Side-chain substitutions in a nanobody against a HEPN domain-containing protein

The target is a HEPN domain-containing protein from Enterobacteriaceae.

Target sequence: MPIDSIEFVTIAQDNLDRDSGEIGCRTAVSRAYYGMYHSCLELTGPVPRQHPLNGIFKGGTHSRLAQYMTECAELISPVNNMEIRKLGVKLKMYHKYRCDADYELNKTVTRKSAEIIISETKNLIKLVSTVKSSAA

Starting nanobody, numbered sequentially: EVQLVESGGGLVQAGGSLRLSCAASGFTVSRNTMGWYRQAPGKQRVVVASIMSSGRTYYPDSVKGRFTISRDNAKNTVYLQMNSLKPEDTAVYYCAKLNSRRERITYHWGQGTQVTVSS

Predicted starting complex, target first:
């Protein structure tokens, strides 16, 4: 059975509640970020292979989704374009948090940062549900 | 019915200028994302300018500073001002209306207008 993006948030919160140490916070950030990533993808649909407005996306999969949201929001949803642009900026920022949590052993990943990305991801999941309902 | 009719193409010497026009019917230009694309023989069709409903514009680096997209909402028309033309700009230029349908980008194309830049 496939999973829903909310399940990433659930396990992120569980890790944060069960493990007070640095690795618990890092795990929570990483899992919550993927909840956010997949929620954004549900909102946008497939990211085009080429940037529809200037021909070139820069970077990998995560960067492409963030660029698509920030630069092509009016194409994705004329009604919700401002919110989609804001979410794209957030996705890029929280991708950095996830990279720090996963790869930067010498950086401190705080409980507060984990709490923020979990909260933001919950809000995003609610927004996606709203936007998809109004689009029908 | 959506229709896009390009005009203004032709033969021009390198360094010269041309202004392409795209008369639109069946929809409102100012409420949609519009673009200019070009296709040289044996090449893929590629974007050279875009204008969004918000008025924001985008250009690939190869034409930035030389090409300008604009629109006249009263005439429901999109323009492409092409300056400092080079032989490599030789192509058929197409006007396009970009849409998102079922979470995919789709296009309505005009018939195209030939631009030939001689050395």

All structures here are computed, and the binding effects estimated from them have not been tested by experiment.

The first variant is R56E, in the binder's CDR2. R56 forms a salt bridge with target E74, hydrogen-bonds to the backbone of target E71 and lies near the like-charged target R85. The substitution is computed to be strongly unfavorable. No reliable binding geometry emerges, but repulsion between the new glutamate and target E74 probably outweighs any attraction to target R85.

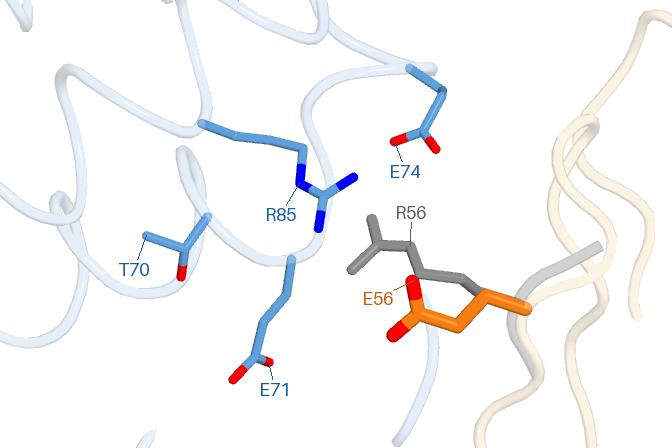
R56E overlaid on the earlier design's pose, with the old side chain gray, the new one orange and target T70, E71, E74 and R85 blue. In every panel, a dashed line is a polar contact in that particular model; a bond that most other predictions lack is treated as absent in the text.

R56D replaces the same salt-bridging arginine with aspartate. This variant is predicted to bind far more weakly than the start. Its placement is uncertain too, and the failure of both acids suggests that a shorter side chain does little to offset reversing the charge.

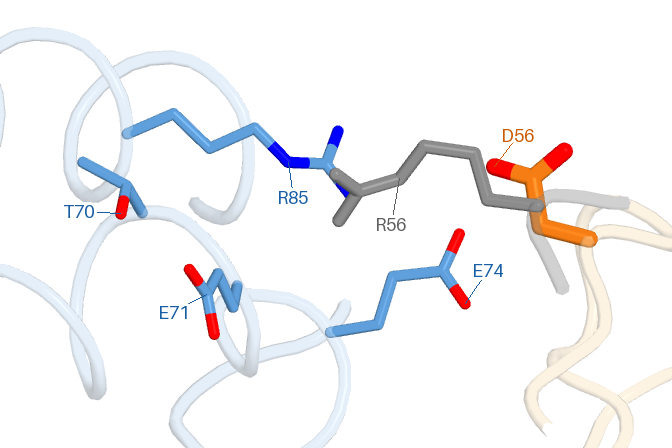
R56D with target T70, E71, E74 and R85.

In CDR1, T33D changes a threonine that rests against target L75. The modelled interface deteriorates sharply, leaving no dependable pose. A carboxylate is costly to strip of water, and a leucine neighbor probably offers nothing in return.

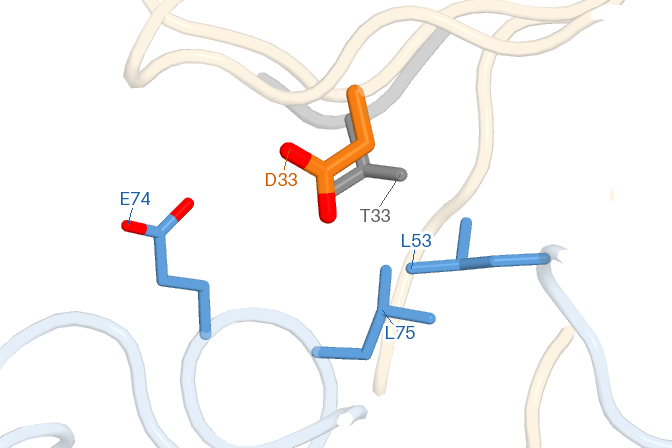
T33D with target L53, E74 and L75.

M52K alters a CDR2 methionine nestled against target L53 and E74. The result is far inferior to the start by the score. Lysine might seem a natural partner for the glutamate, but the complex is poorly defined, and the likelier reading is that this spot beside a leucine needs a nonpolar group.

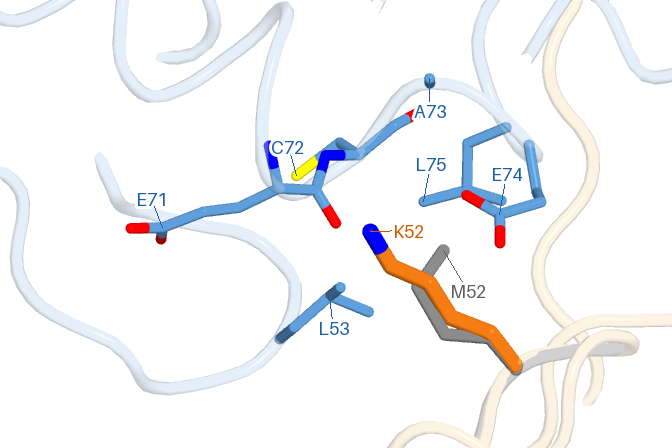
M52K overlaid on the earlier design's pose, with target L53 and E71 through L75.

R56Y puts an aromatic ring in place of the arginine that engages target E71 and E74. Predicted binding is much weaker, and the new contacts cannot be assigned. Since tyrosine is neutral, losing the arginine's interactions appears damaging even without added repulsion.

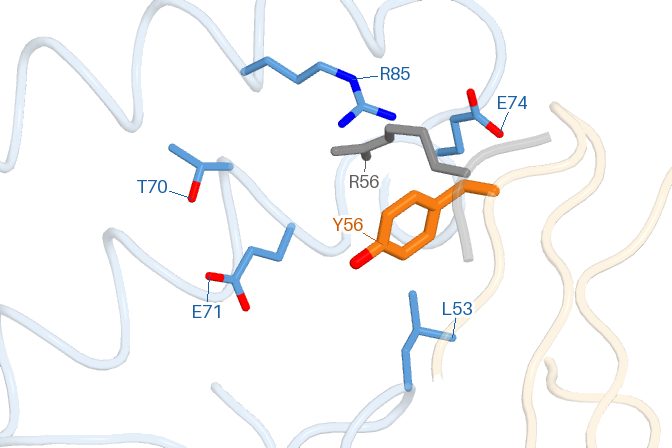
R56Y with target L53, T70, E71, E74 and R85.

M52H exchanges the methionine touching target L53 and E74 for histidine. This is computed to be unfavorable, though less severely than lysine. The pose is again unreliable, so it is only an inference that a rigid, polar ring fits poorly where a flexible, nonpolar chain sat.

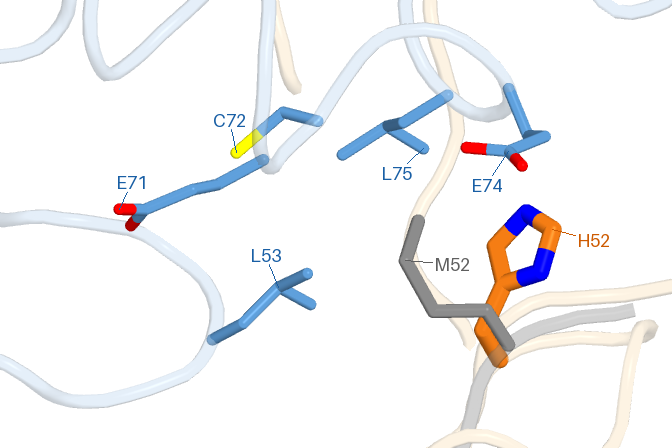
M52H with target L53, E71, C72, E74 and L75.

Y107L changes a CDR3 tyrosine that only grazes target P52. The modelled interface deteriorates relative to the start, and the binder has no well-defined placement. So marginal a contact does not explain the loss, although the tyrosine may help support its own loop.

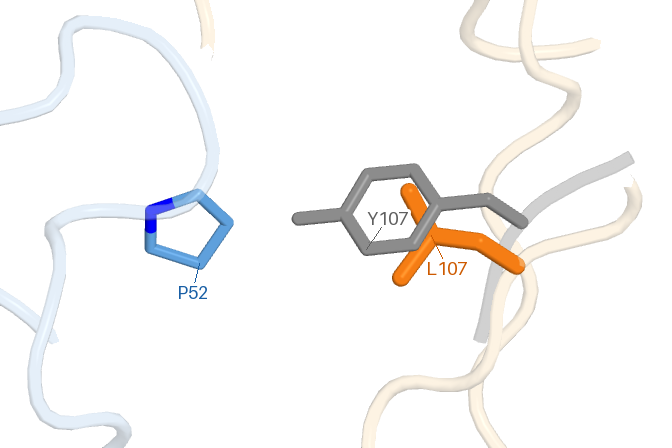
Y107L with target P52.

E103G removes the side chain of a CDR3 glutamate lying against target G45. The variant is predicted to bind more tightly and becomes the best design so far, so G103 is carried forward. The glycine makes a backbone-to-backbone hydrogen bond with target T44, while binder S53 and the backbone of binder S54 gain hydrogen bonds to target E74. Glycine's small size and flexibility may let the loop settle closer, and shedding a charge with no salt-bridge partner may also help.

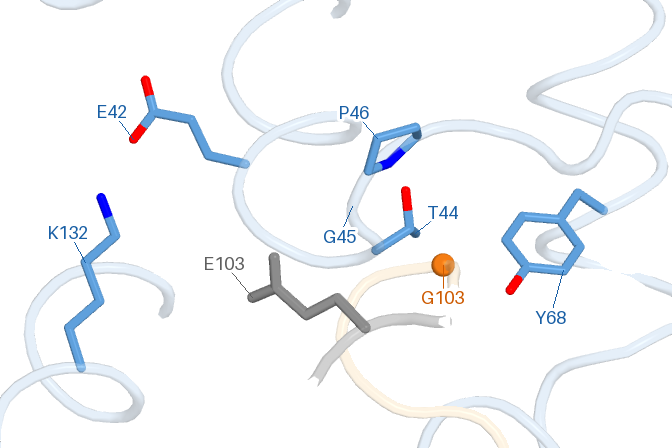
E103G with target E42, T44, G45, P46, Y68 and K132.

R56E is now made on the G103 design, where R56 still pairs with target E74 and sits near target R85. It is far inferior by the score. As before, no trustworthy pose results, which suggests that the change in CDR3 cannot compensate for an acid facing target E74.

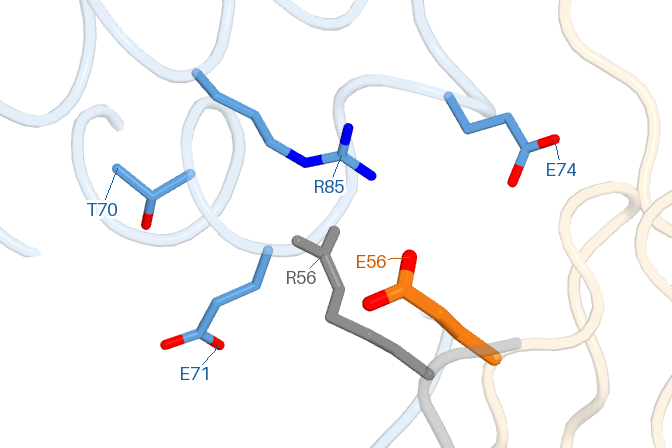
R56E with target T70, E71, E74 and R85.

R56Y, on the same background, also replaces the arginine paired with target E74. The variant is predicted to bind more weakly than the best design so far. Y56 finds no lasting partner, the bond from binder G103 to target T44 disappears, and binder I105 loses its contact with target P48. The salt bridge may therefore help position the whole nanobody, including CDR3.

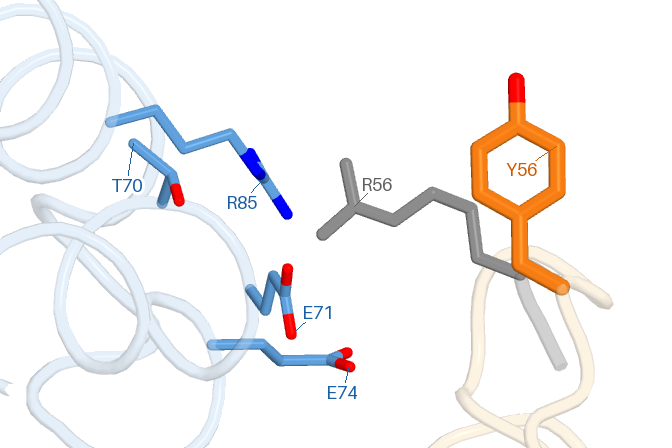
R56Y with target T70, E71, E74 and R85.

R102L changes a CDR3 arginine that brushes target T44, G45 and P46. Predicted binding is essentially unchanged, and the substitution is not kept. L102 makes no persistent contact. The backbone bonds from binder S54 to target E74 and from binder G103 to target T44 are lost, as is the contact of binder I105 with target P48. These interactions appear dispensable here, a reason not to credit the benefit of E103G solely to its new bond.

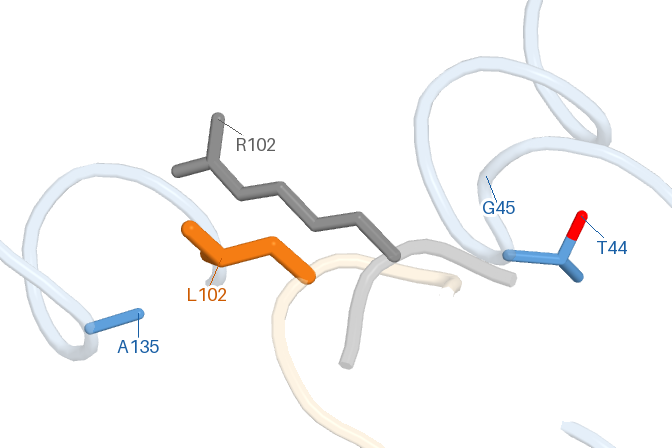
R102L with target T44, G45 and A135.

S53D replaces a CDR2 serine that hydrogen-bonds to target E74. The substitution is computed to be unfavorable. D53 hardly reaches that glutamate, binder S54 loses its bonds to it, and binder Y58 no longer packs against target E71. New hydrogen bonds, from binder Q44 to target Q50 and from binder S100 to the backbone of target L75, do not make up the difference. Repulsion from target E74 is the likely cause.

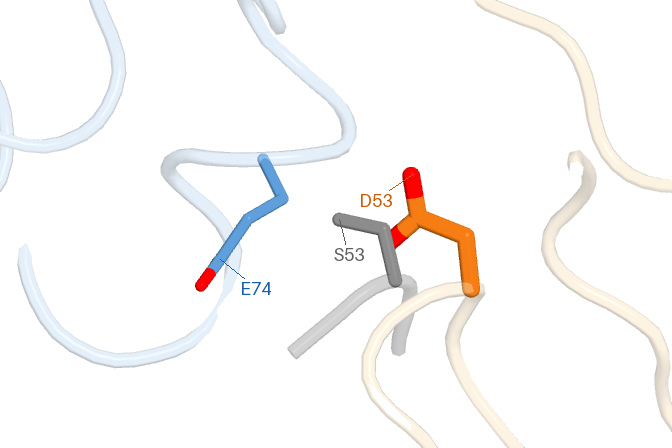
S53D with target E74.

L98W enlarges a CDR3 leucine that sits against target L75. The modelled interface deteriorates. Tryptophan touches both target P52 and L75, binder R45 and S100 gain hydrogen bonds with target Q50 and I76 respectively, and binder I105 meets target Y68. However, binder S54 loses its bonds to target E74. The bulky ring plausibly shifts the nanobody, adding contacts at the expense of more useful ones in CDR2.

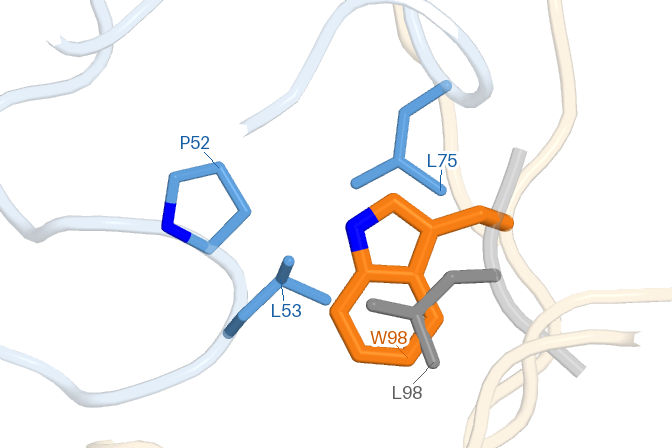
L98W with target P52, L53 and L75.

Y58F removes the hydroxyl from a CDR2 tyrosine that lies against target L53 and E71 and hydrogen-bonds to the latter's backbone. This variant is superior by the score, and F58 joins G103 in the best design so far. The ring keeps its packing, while binder R56 gains hydrogen bonds to the backbones of target T70 and E71. Binder S53 and the backbone of binder S54 give up their bonds to target E74. Removing the hydroxyl may free the target backbone for the arginine.

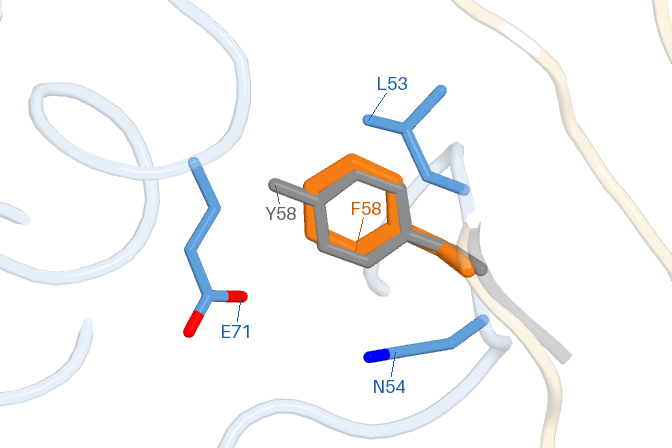
Y58F with target L53, N54 and E71.

M52L substitutes leucine for the methionine, which in this design contacts target L53, C72 and E74. The modelled interface improves, and L52 is carried forward with F58 and G103. Leucine retains target L53 and E74 but not C72, so extra contacts do not explain the gain. It is nonpolar, unlike lysine and histidine, and less flexible than methionine, so it may fill the space at a lower entropic cost.

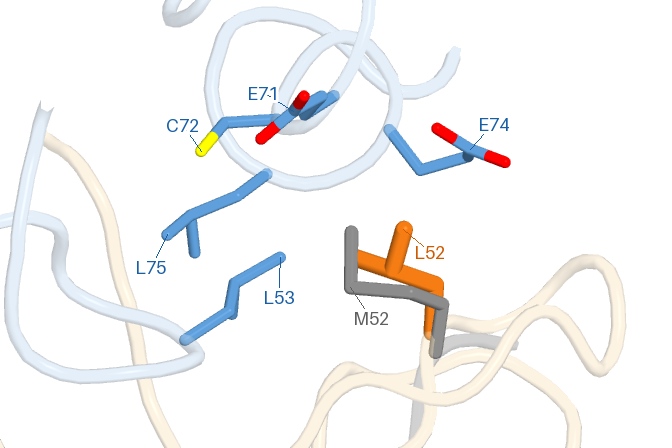
M52L with target L53, E71, C72, E74 and L75.

R101S shortens a CDR3 arginine in glancing contact with target A136. The change is computed to be about neutral, and R101 stays. Serine has no consistent target partner, suggesting that this position contributes little to the interface.

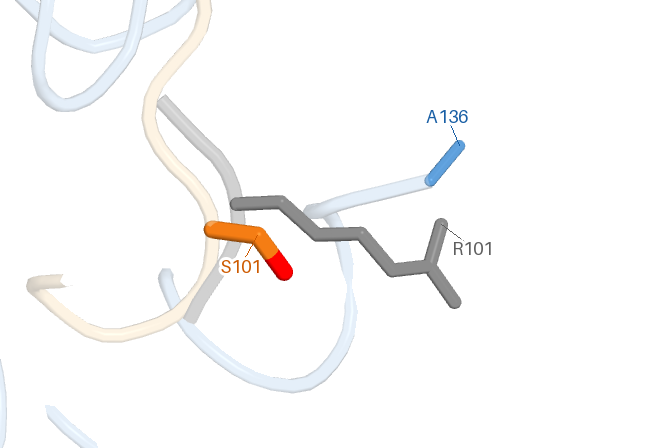
R101S with target A136.

The best design overall combines M52L, Y58F and E103G. Its interface is modelled with confidence, and it is predicted to bind far more tightly than the start.

Final sequence: EVQLVESGGGLVQAGGSLRLSCAASGFTVSRNTMGWYRQAPGKQRVVVASILSSGRTFYPDSVKGRFTISRDNAKNTVYLQMNSLKPEDTAVYYCAKLNSRRGRITYHWGQGTQVTVSS

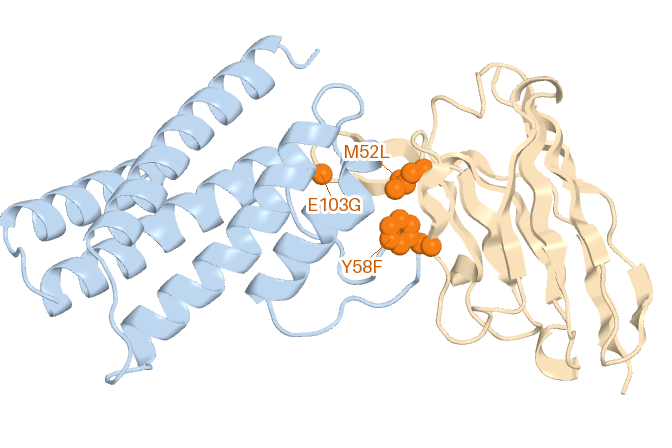
The final complex, with the target pale blue, the binder pale orange and side chains that differ from the start as orange spheres.

Against this target, the predictions favor a binder that complements target E74 and covers target L53 and L75 with mostly nonpolar groups. Target E74 is served by an arginine at binder position 56 and a hydrogen-bonding serine at 54. Target L53 is covered by binder V47, S50, L52 and F58, with leucine the best residue tried at 52 and phenylalanine preferred to tyrosine at 58. Target L75 is surrounded by the uncharged, small to medium side chains of binder T33, L98, S100 and I105. Binder Y37 and S50 add hydrogen bonds to the backbones of target P52 and L53, though neither is varied here.

Within the binder's CDR3, the predictions favor glycine over glutamate at 103 and tyrosine over leucine at 107, while 101 and 102 tolerate the substitutions tried. They argue against acids at binder positions 33, 53 and 56, tyrosine at 56, lysine or histidine at 52, and the bulk of tryptophan at 98.